Side-chain substitutions in a minibinder against a hydrogenase maturation protease

The target was a hydrogenase maturation protease from Gammaproteobacteria. Its site was a mostly helical surface, with a hydrophobic patch of methionine, leucine and tyrosine bordered by polar and charged residues.

Target sequence: MRCARTAWPCSAPGAGARAPGRREMPHLAPQLAAFIRPPVCVLGFGNRLWRDDGAGSHLAETLGGCPGVTAVDGGAVPENHLEQVVRAGPGCVLLVDAADFGGRPGEARLLEPSALARAGLSTHAGSAQMLARYLAARTGAPVALLAIQPADCSAGDGLSPPVAEAVAALVAYFRNEQAQALRSMR

Starting minibinder, 65 residues: MDDDDRALLARFEARYGPRDSPVLIRLYALATGRGDPDLIAEFREVLGDEMFAILRRLVDRMRRR

A model of the two together, with the target as the first chain:
């Protein structure tokens, strides 16, 4: 279910002992490391006019210029940026989108692209799955969905605090992984 | 766009919403334009026969414009 159609419930705040996005990186980072096959292409999408619905678009924009990563900001129309992904010749593709998978606000998960359809409430899950299948066919590369649980998809600009923290943590992850990869070249 | 085209789009949007529908329509148009039978078959598998038939008709009518 895309966030712009419904107001997301405010969940109980996480304990002040941790930031939601930072906490999730210890579990998510091994999954990303196992999936990533350089060169990495990130296709982020969503509508920035609806706050957290723009999380994937914001992530891709913020990753711009990261060595070893081709970041494509698809905005609200990812279908218009597919040739940019194909031309990058990626070793893997990450689709990044805000999605309600029943997690805590700002939680991120690496999912098979079909996973939202299999959840049984997937009247809107087809586009991510078919984007992934199209890109896999065109690139020959594996494609996964990096889903970010939104907190607020009301009309307005900017990300909610837990989603902004999740985006920042993911950007830091990609920047750190590429810096380590460069240092390990001999 | 005539009344039949609007009715087909309305049925498709009722199922997939106004944000997913144009993505699916564009992807199907791209798949058929490239002649990719395996990807086209995946559209039918994922969407089911009814919605696939609607999608096919929408793309066919859009190409005649």
């Amino acid at each position: 279910m895309r966030c712009a159609r419904t107001a997301w419930p405010c969940s109980a705040p996480g304990a002040g002992a941790r930031a939601p996005g930072r906490r999730e990186m210890p579990h998510l980072a091994p999954q990303l490391a196992a999936f990533i096959r350089p060169p990495v292409c990130v296709l982020g999408f969503g509508n920035r006019l609806w706050r957290d619905d723009g999380a994937g678009s914001h992530l891709a924009e913020t990753l711009g210029g990261c060595p070893g990563v081709t970041a494509v900001d698809g905005g609200a129309v990812p279908e218009n940026h597919l040739e940019q992904v194909v031309r990058a010749g990626p070793g893997c593709v990450l689709l990044v989108d805000a999605a309600d998978f029943g997690g805590r606000p700002g939680e991120a998960r690496l999912l098979e692209p079909s996973a939202l359809a299999r959840a049984g409430l997937s009247t809107h899950a087809g586009s991510a799955q078919m984007l992934a299948r199209y890109l896999a066919a065109r690139t020959g590369a594996p494609v996964a969905l990096l889903a970010i649980q939104p907190a607020d998809c009301s009309a307005g600009d900017g990300l909610s605090p837990p989603v902004a923290e999740a985006v920042a943590a993911l950007v830091a992850y990609f920047r750190n992984e590429q810096a380590q990869a460069l240092r390990s070249m001999r | 766009m005539d009344d039949d085209d609007r009715a087909l789009l309305a049925r498709f949007e009722a199922r997939y919403g106004p944000r997913d529908s144009p993505v699916l329509i564009r992807l199907y148009a791209l798949a058929t334009g490239r002649g990719d039978p395996d990807l086209i078959a995946e559209f039918r598998e994922v969407l089911g026969d009814e919605m696939f038939a609607i999608l096919r008709r929408l793309v066919d009518r859009m190409r005649r414009r």

All structures here were computed, and every effect on binding reflects a prediction model's assessment of the interface rather than a measurement.

Residues numbered above 65 are the target's, and lower numbers are the binder's unless marked otherwise. At the start, binder helix 2 laid V23, L24, L27 and L30 along S127, M130, L131 and Y134, while helix 3 brought L39, E42, F43 and V46 to the area around M130 and R133. Each trial was made on, and compared with, the working design, meaning the best one up to that point.

Trial 1, V23I, was predicted to strengthen binding. The helix 2 valine had rested against E79, S127 and L131, and isoleucine kept those neighbours while also reaching P78. Binder R19 picked up a contact with target F45 as well. The extra carbon probably filled the space better while preserving the branched shape. This became the working design.

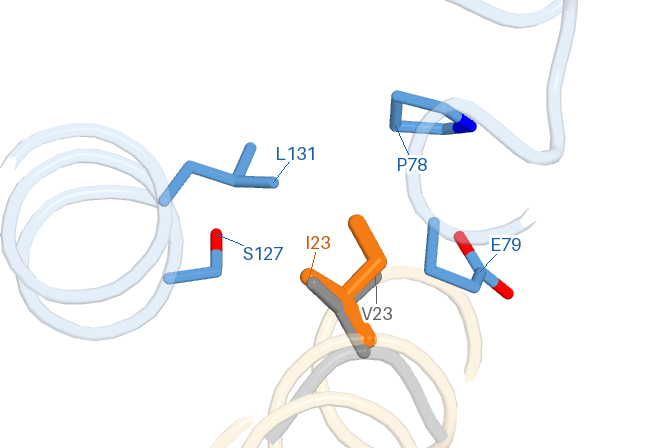
V23I beside target P78, E79, S127 and L131, with the old side chain in gray, the new one in orange and target residues in blue. These views use one predicted model apiece and draw its polar contacts as dashes; the text goes by what most predictions agree on, which may be fewer bonds.

In trial 2, P22R+L24Y, computed binding went up. Proline had only grazed E79, whereas arginine formed a salt bridge with it and a hydrogen bond to the A76 backbone. Tyrosine kept the leucine's contacts with S127 and M130, added G126, and hydrogen-bonded to the S127 backbone. Binder V46 also reached G126. Both helix 2 substitutions added plausible polar interactions, so neither could take sole credit, and both were carried forward.

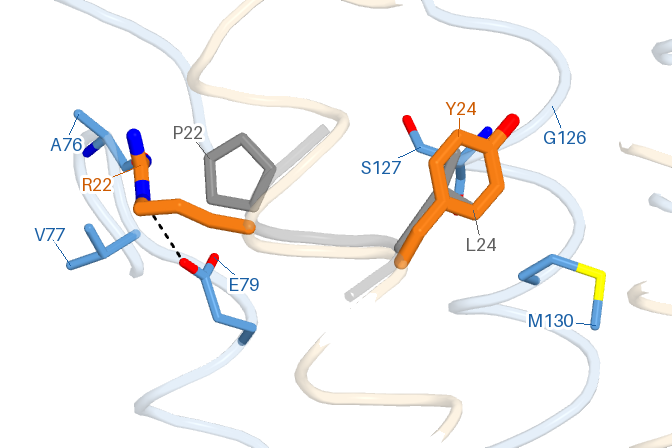
P22R and L24Y with target A76, V77, E79, G126, S127 and M130.

Trial 3, R34D+F43W, was predicted to be strongly deleterious and was dropped. On helix 2, aspartate replaced a like-charge approach to R138 with a salt bridge and hydrogen-bonded to Y134. On helix 3, tryptophan touched Y134 as well as M130. However, L39 and E42 lost contact with M130, and E42 lost its hydrogen bond to Q129. The pair may have disturbed how helix 3 sat, despite the better charge match.

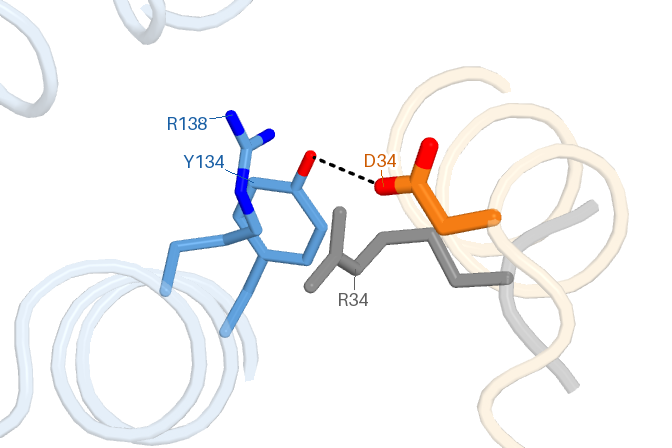
R34D with target Y134 and R138.

Trial 4, R26K, was predicted to be neutral, so R26 stayed. Lysine lay against E79 just as arginine had, suggesting that either long, positive side chain suited this acidic neighbour of helix 2.

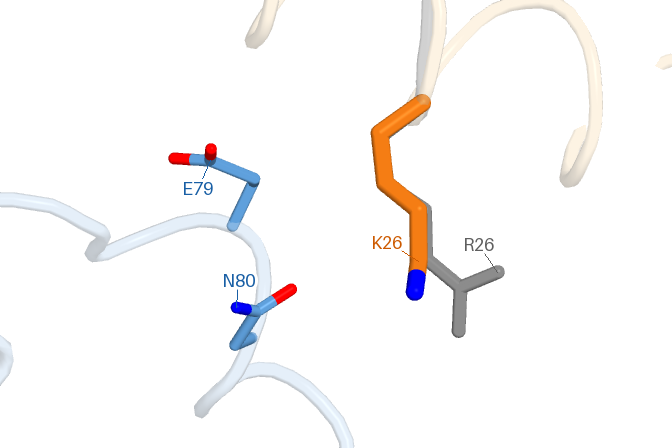
R26K with target E79 and N80.

Trial 5, R26Q+R34N, was inferior by the score and was not kept. Glutamine still touched E79 but offered it no positive charge, and the short asparagine gave up the arginine's contact with R138 without finding another. Either loss could have outweighed any relief of charge repulsion.

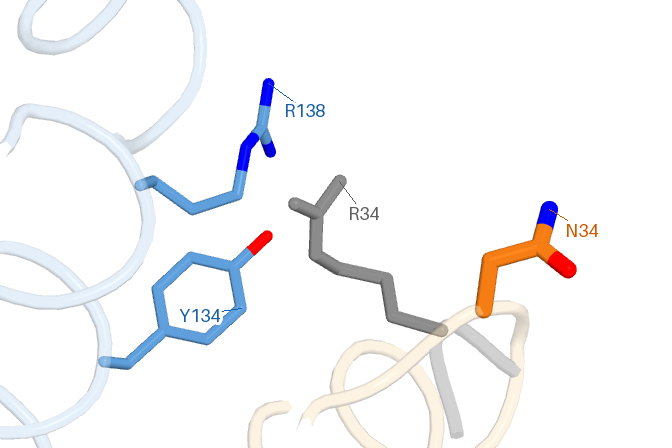
R34N with target Y134 and R138.

With R22L+I23T+E42D in trial 6, computed binding fell sharply. Leucine lost the arginine's bonds to A76 and E79, and the smaller, more polar threonine no longer reached L131. Aspartate on helix 3 kept the R133 salt bridge but lost the Q129 hydrogen bond. Elsewhere, R19 lost a salt bridge to D97, and new ones from R26 to E79 and binder E45 to R133 apparently did not compensate. The working design was unchanged.

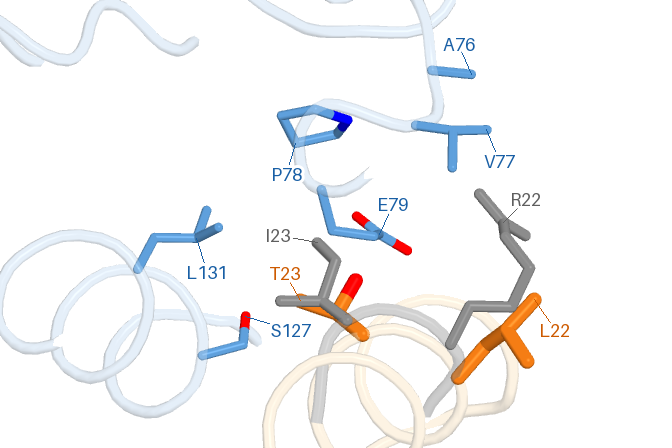
R22L and I23T with target A76, V77, P78, E79, S127 and L131.

Trial 7, L27K+R34D+E42Q, was predicted to bind far more weakly and was discarded. The variant could not be placed reliably on the target, so its contacts were unknown. L27 had nestled among M130, L131 and Y134, where burying a lysine would probably be costly, but the substitutions facing R138 and R133 could also have contributed.

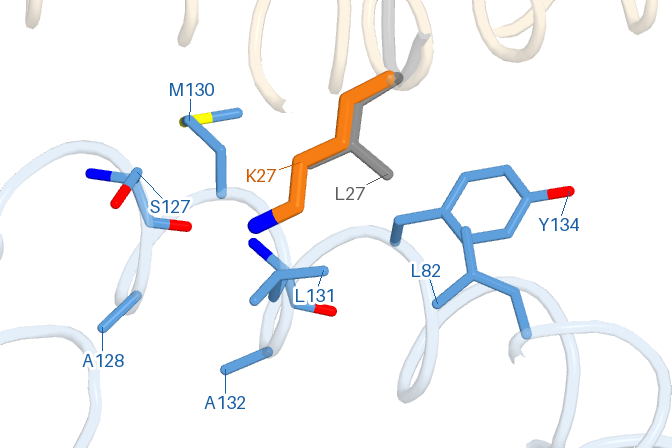
L27K, with the variant laid onto the earlier design's pose, among target residues including L82, M130, L131 and Y134.

Trial 8, L30F, was predicted to weaken binding greatly, so leucine stayed. This helix 2 residue had leaned on Y134, and phenylalanine kept that contact while adding L82. The contacts did not explain the drop, though a rigid ring may have fitted the space less comfortably.

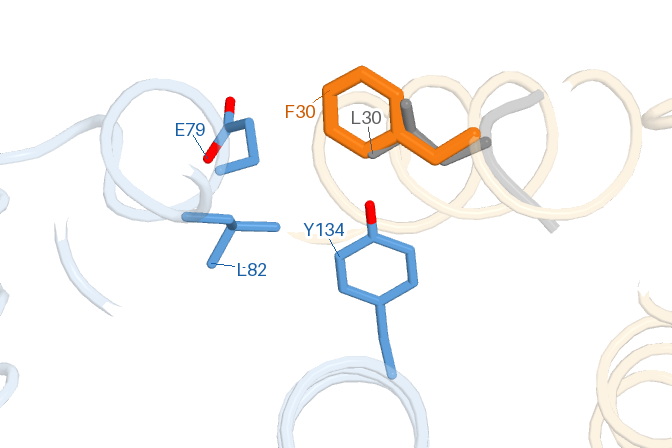
L30F with target E79, L82 and Y134.

Trial 9, R22N+L39F+E42Y, was far inferior by the score and was set aside. Asparagine only brushed E79, losing the salt bridge and the A76 hydrogen bond. On helix 3, F39 kept the leucine's neighbours M130, R133 and Y134, while Y42 retained the Q129 hydrogen bond but not the R133 salt bridge. V46 also parted from G126. Losing R22 and crowding helix 3 with rings were both plausible causes.

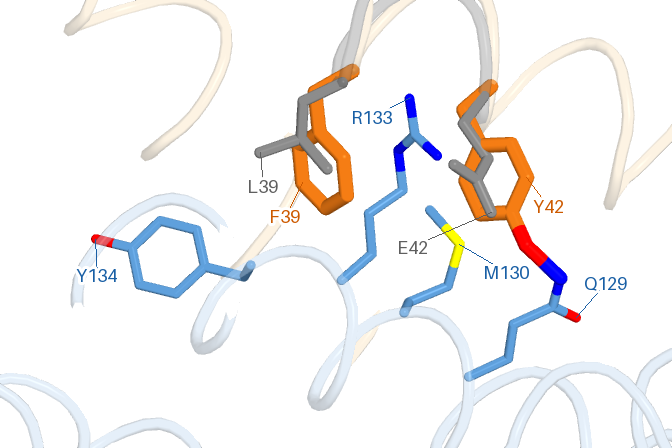
L39F and E42Y with target Q129, M130, R133 and Y134.

For trial 10, R22E+Y24W+L27F, the prediction was much weaker binding. Glutamate made no lasting target contact, consistent with repulsion by E79. Tryptophan covered the same residues as tyrosine but lacked its hydrogen bond to the S127 backbone, and F27 spread beyond the leucine's patch to E79 and L82. D20 lost its hydrogen bond to H124, and I23 traded E79 for target F45, suggesting that helix 2 had shifted. None of these substitutions was kept.

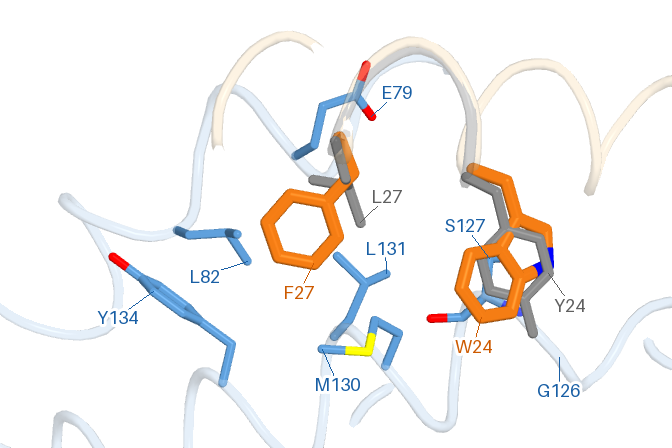
Y24W and L27F, with the old binder laid onto the new pose, beside target E79, L82, G126, S127, M130, L131 and Y134.

Trial 11, D3P+Y16F+D36M, was predicted to bind more tightly. Positions 3 and 16, in helix 1, had no persistent target contact in either the working design or the variant. In the loop between helices 2 and 3, aspartate had merely skimmed A137, whereas methionine settled against Y134 and R138. A flexible nonpolar chain covering the edge of the patch was the most visible explanation, although the helix 1 changes could have acted through the binder's fold. All three entered the working design.

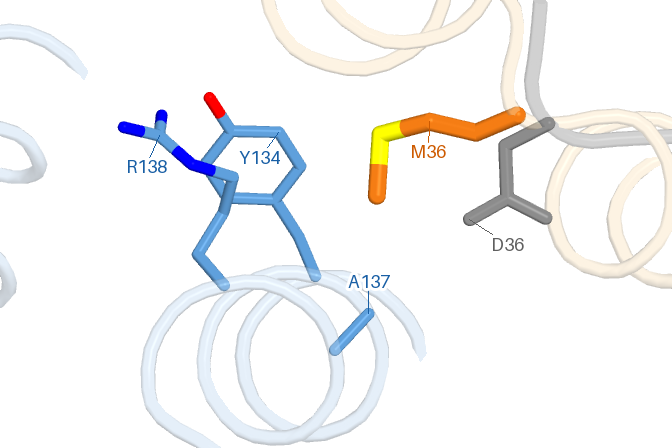
D36M with target Y134, A137 and R138.

Trial 12, Y24F+E42Q+F43L, left computed binding about the same and was not adopted. F24 stayed against G126 and S127 but lost the backbone hydrogen bond and the M130 contact. Q42 still touched M130 and R133 without the salt bridge or the Q129 hydrogen bond, and L43 met M130 as phenylalanine had. Those polar bonds seemed dispensable, at least in this combination.

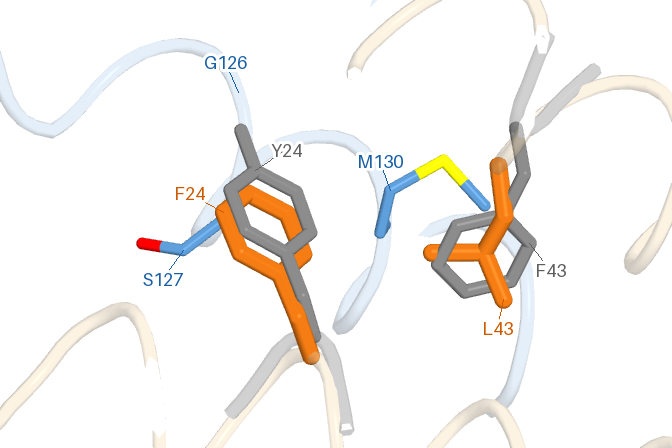
Y24F and F43L with target G126, S127 and M130.

Trial 13, F43M, was level with the working design by the score, and F43 remained. Methionine preserved the contact with M130, although L39 lost its own. An aromatic ring did not appear necessary at this helix 3 position.

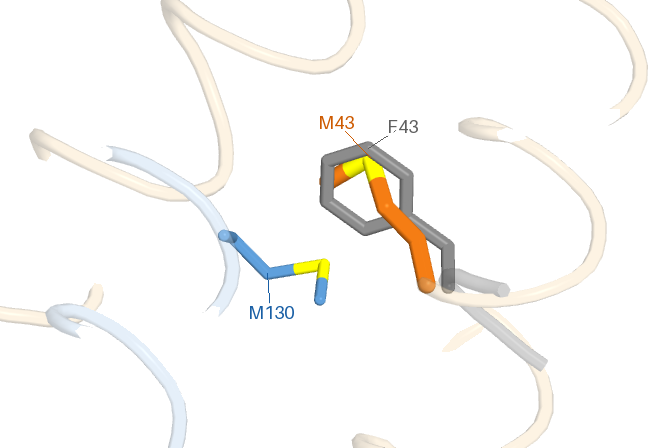
F43M with target M130.

In trial 14, I23L+L27I+L39R sent computed binding steeply down. L23 no longer reached L131, while I27 kept the same neighbours with different branching. R39 held on to R133 alone, leaving M130 and Y134 and putting a positive charge beside another. E42 also lost its bond to Q129. Poorer coverage of the hydrophobic patch was the likely cost, and the set was rejected.

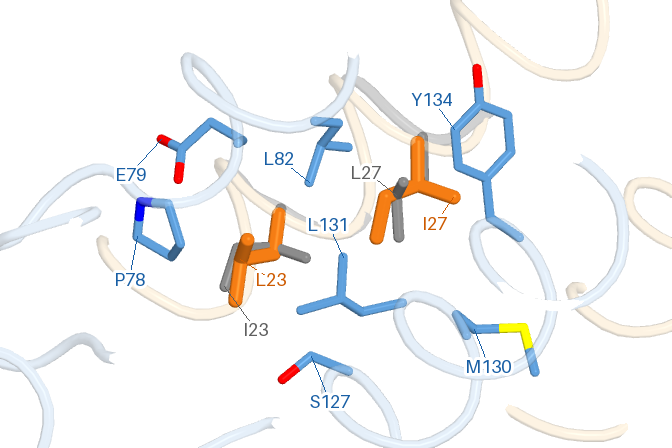
I23L and L27I with target P78, E79, L82, S127, M130, L131 and Y134.

Trial 15, R19K+F43A, was predicted to be highly deleterious and was not retained. On helix 2, R19 had touched target F45, hydrogen-bonded to H124 and formed a salt bridge with D97, whereas lysine made only glancing contacts. Alanine scarcely reached M130, and V46 lost that residue too. A polar network and some nonpolar packing went together, so this trial could not separate their effects.

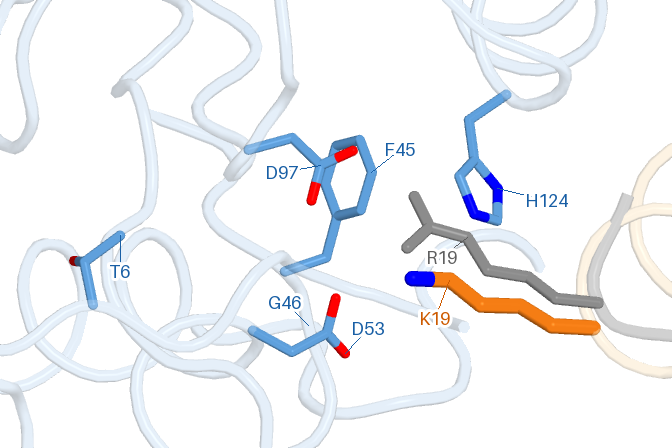
R19K with target residues including F45, D53, D97 and H124.

Trial 16, R19N, made little difference to computed binding, and R19 was left in place. Asparagine lost the arginine's interactions with target F45, D97 and H124 and made no stable replacements. That network apparently contributed less than its appearance suggested. This pointed toward F43A as the problem in trial 15, though neither substitution there was tested alone.

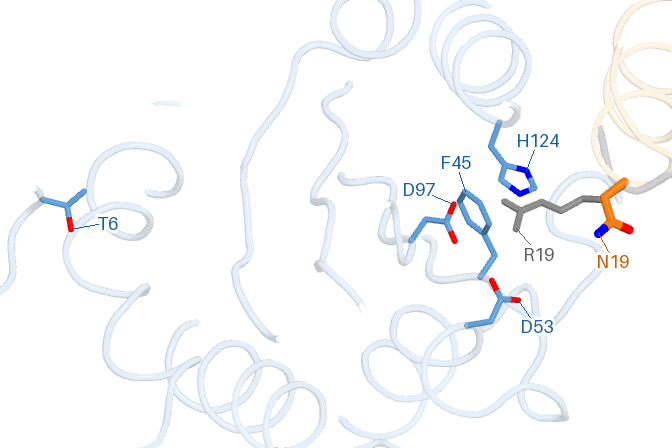
R19N with target residues including F45, D53, D97 and H124.

Trial 17, E42R, was predicted to be neutral and was not taken up. Arginine still lay against M130 and R133, but the Q129 hydrogen bond disappeared and the salt bridge became a like-charge pairing. Tolerance of a full reversal suggested that charge mattered little at this helix 3 position.

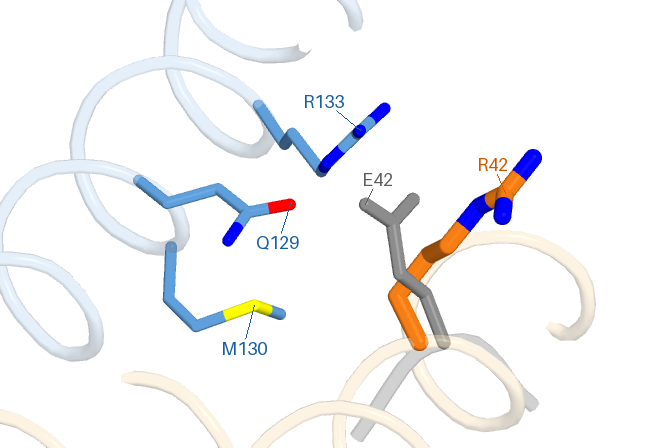
E42R with target Q129, M130 and R133.

Trial 18, F43W, was predicted to weaken binding, so phenylalanine stayed. Tryptophan added Y134 to the M130 contact, but L39 lost M130, as in trial 3, and D20 came away from H124. The larger ring probably displaced its neighbours. The drop was smaller than in trial 3, hinting that R34D had added a cost there, although the working designs differed.

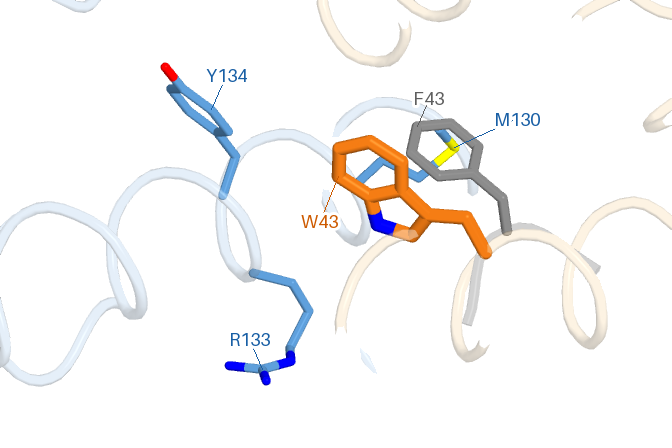
F43W with target M130, R133 and Y134.

The best design overall came from trial 11 and carried D3P+Y16F+P22R+V23I+L24Y+D36M. It was predicted to bind much more tightly than the starting minibinder, with a confidently modelled interface.

Final sequence: MDPDDRALLARFEARFGPRDSRIYIRLYALATGRGMPDLIAEFREVLGDEMFAILRRLVDRMRRR

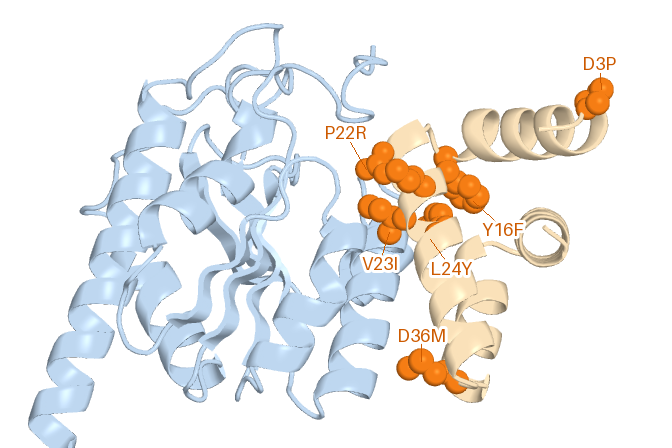
The whole final complex, with the target in pale blue, the binder in pale orange and side chains that differ from the start as orange spheres.

Taken together, the predictions favored closely fitted nonpolar coverage of target M130, L131 and Y134, supplied by isoleucine at binder position 23 and leucines at 27, 30 and 39. Position 43 suited a medium-sized hydrophobe such as phenylalanine, methionine or probably leucine. Around that core, they favored arginine at 22 facing E79 and the A76 backbone, tyrosine or perhaps phenylalanine at 24 over G126 and S127, arginine or lysine at 26, and methionine at 36 against Y134 and R138. The preferences at 22, 24, 27, 36 and 39 rested on combined substitutions and were less certain. The salt bridges from positions 19 and 42 could each be lost with little computed effect.

The clearest things to avoid were oversized rings, namely phenylalanine at 30 and tryptophan at 43, which touched more of the target yet lowered computed binding. Combined trials also argued against charged or polar residues at 23, 27 and 39, alanine at 43, and replacing R22 or R34 with shorter side chains.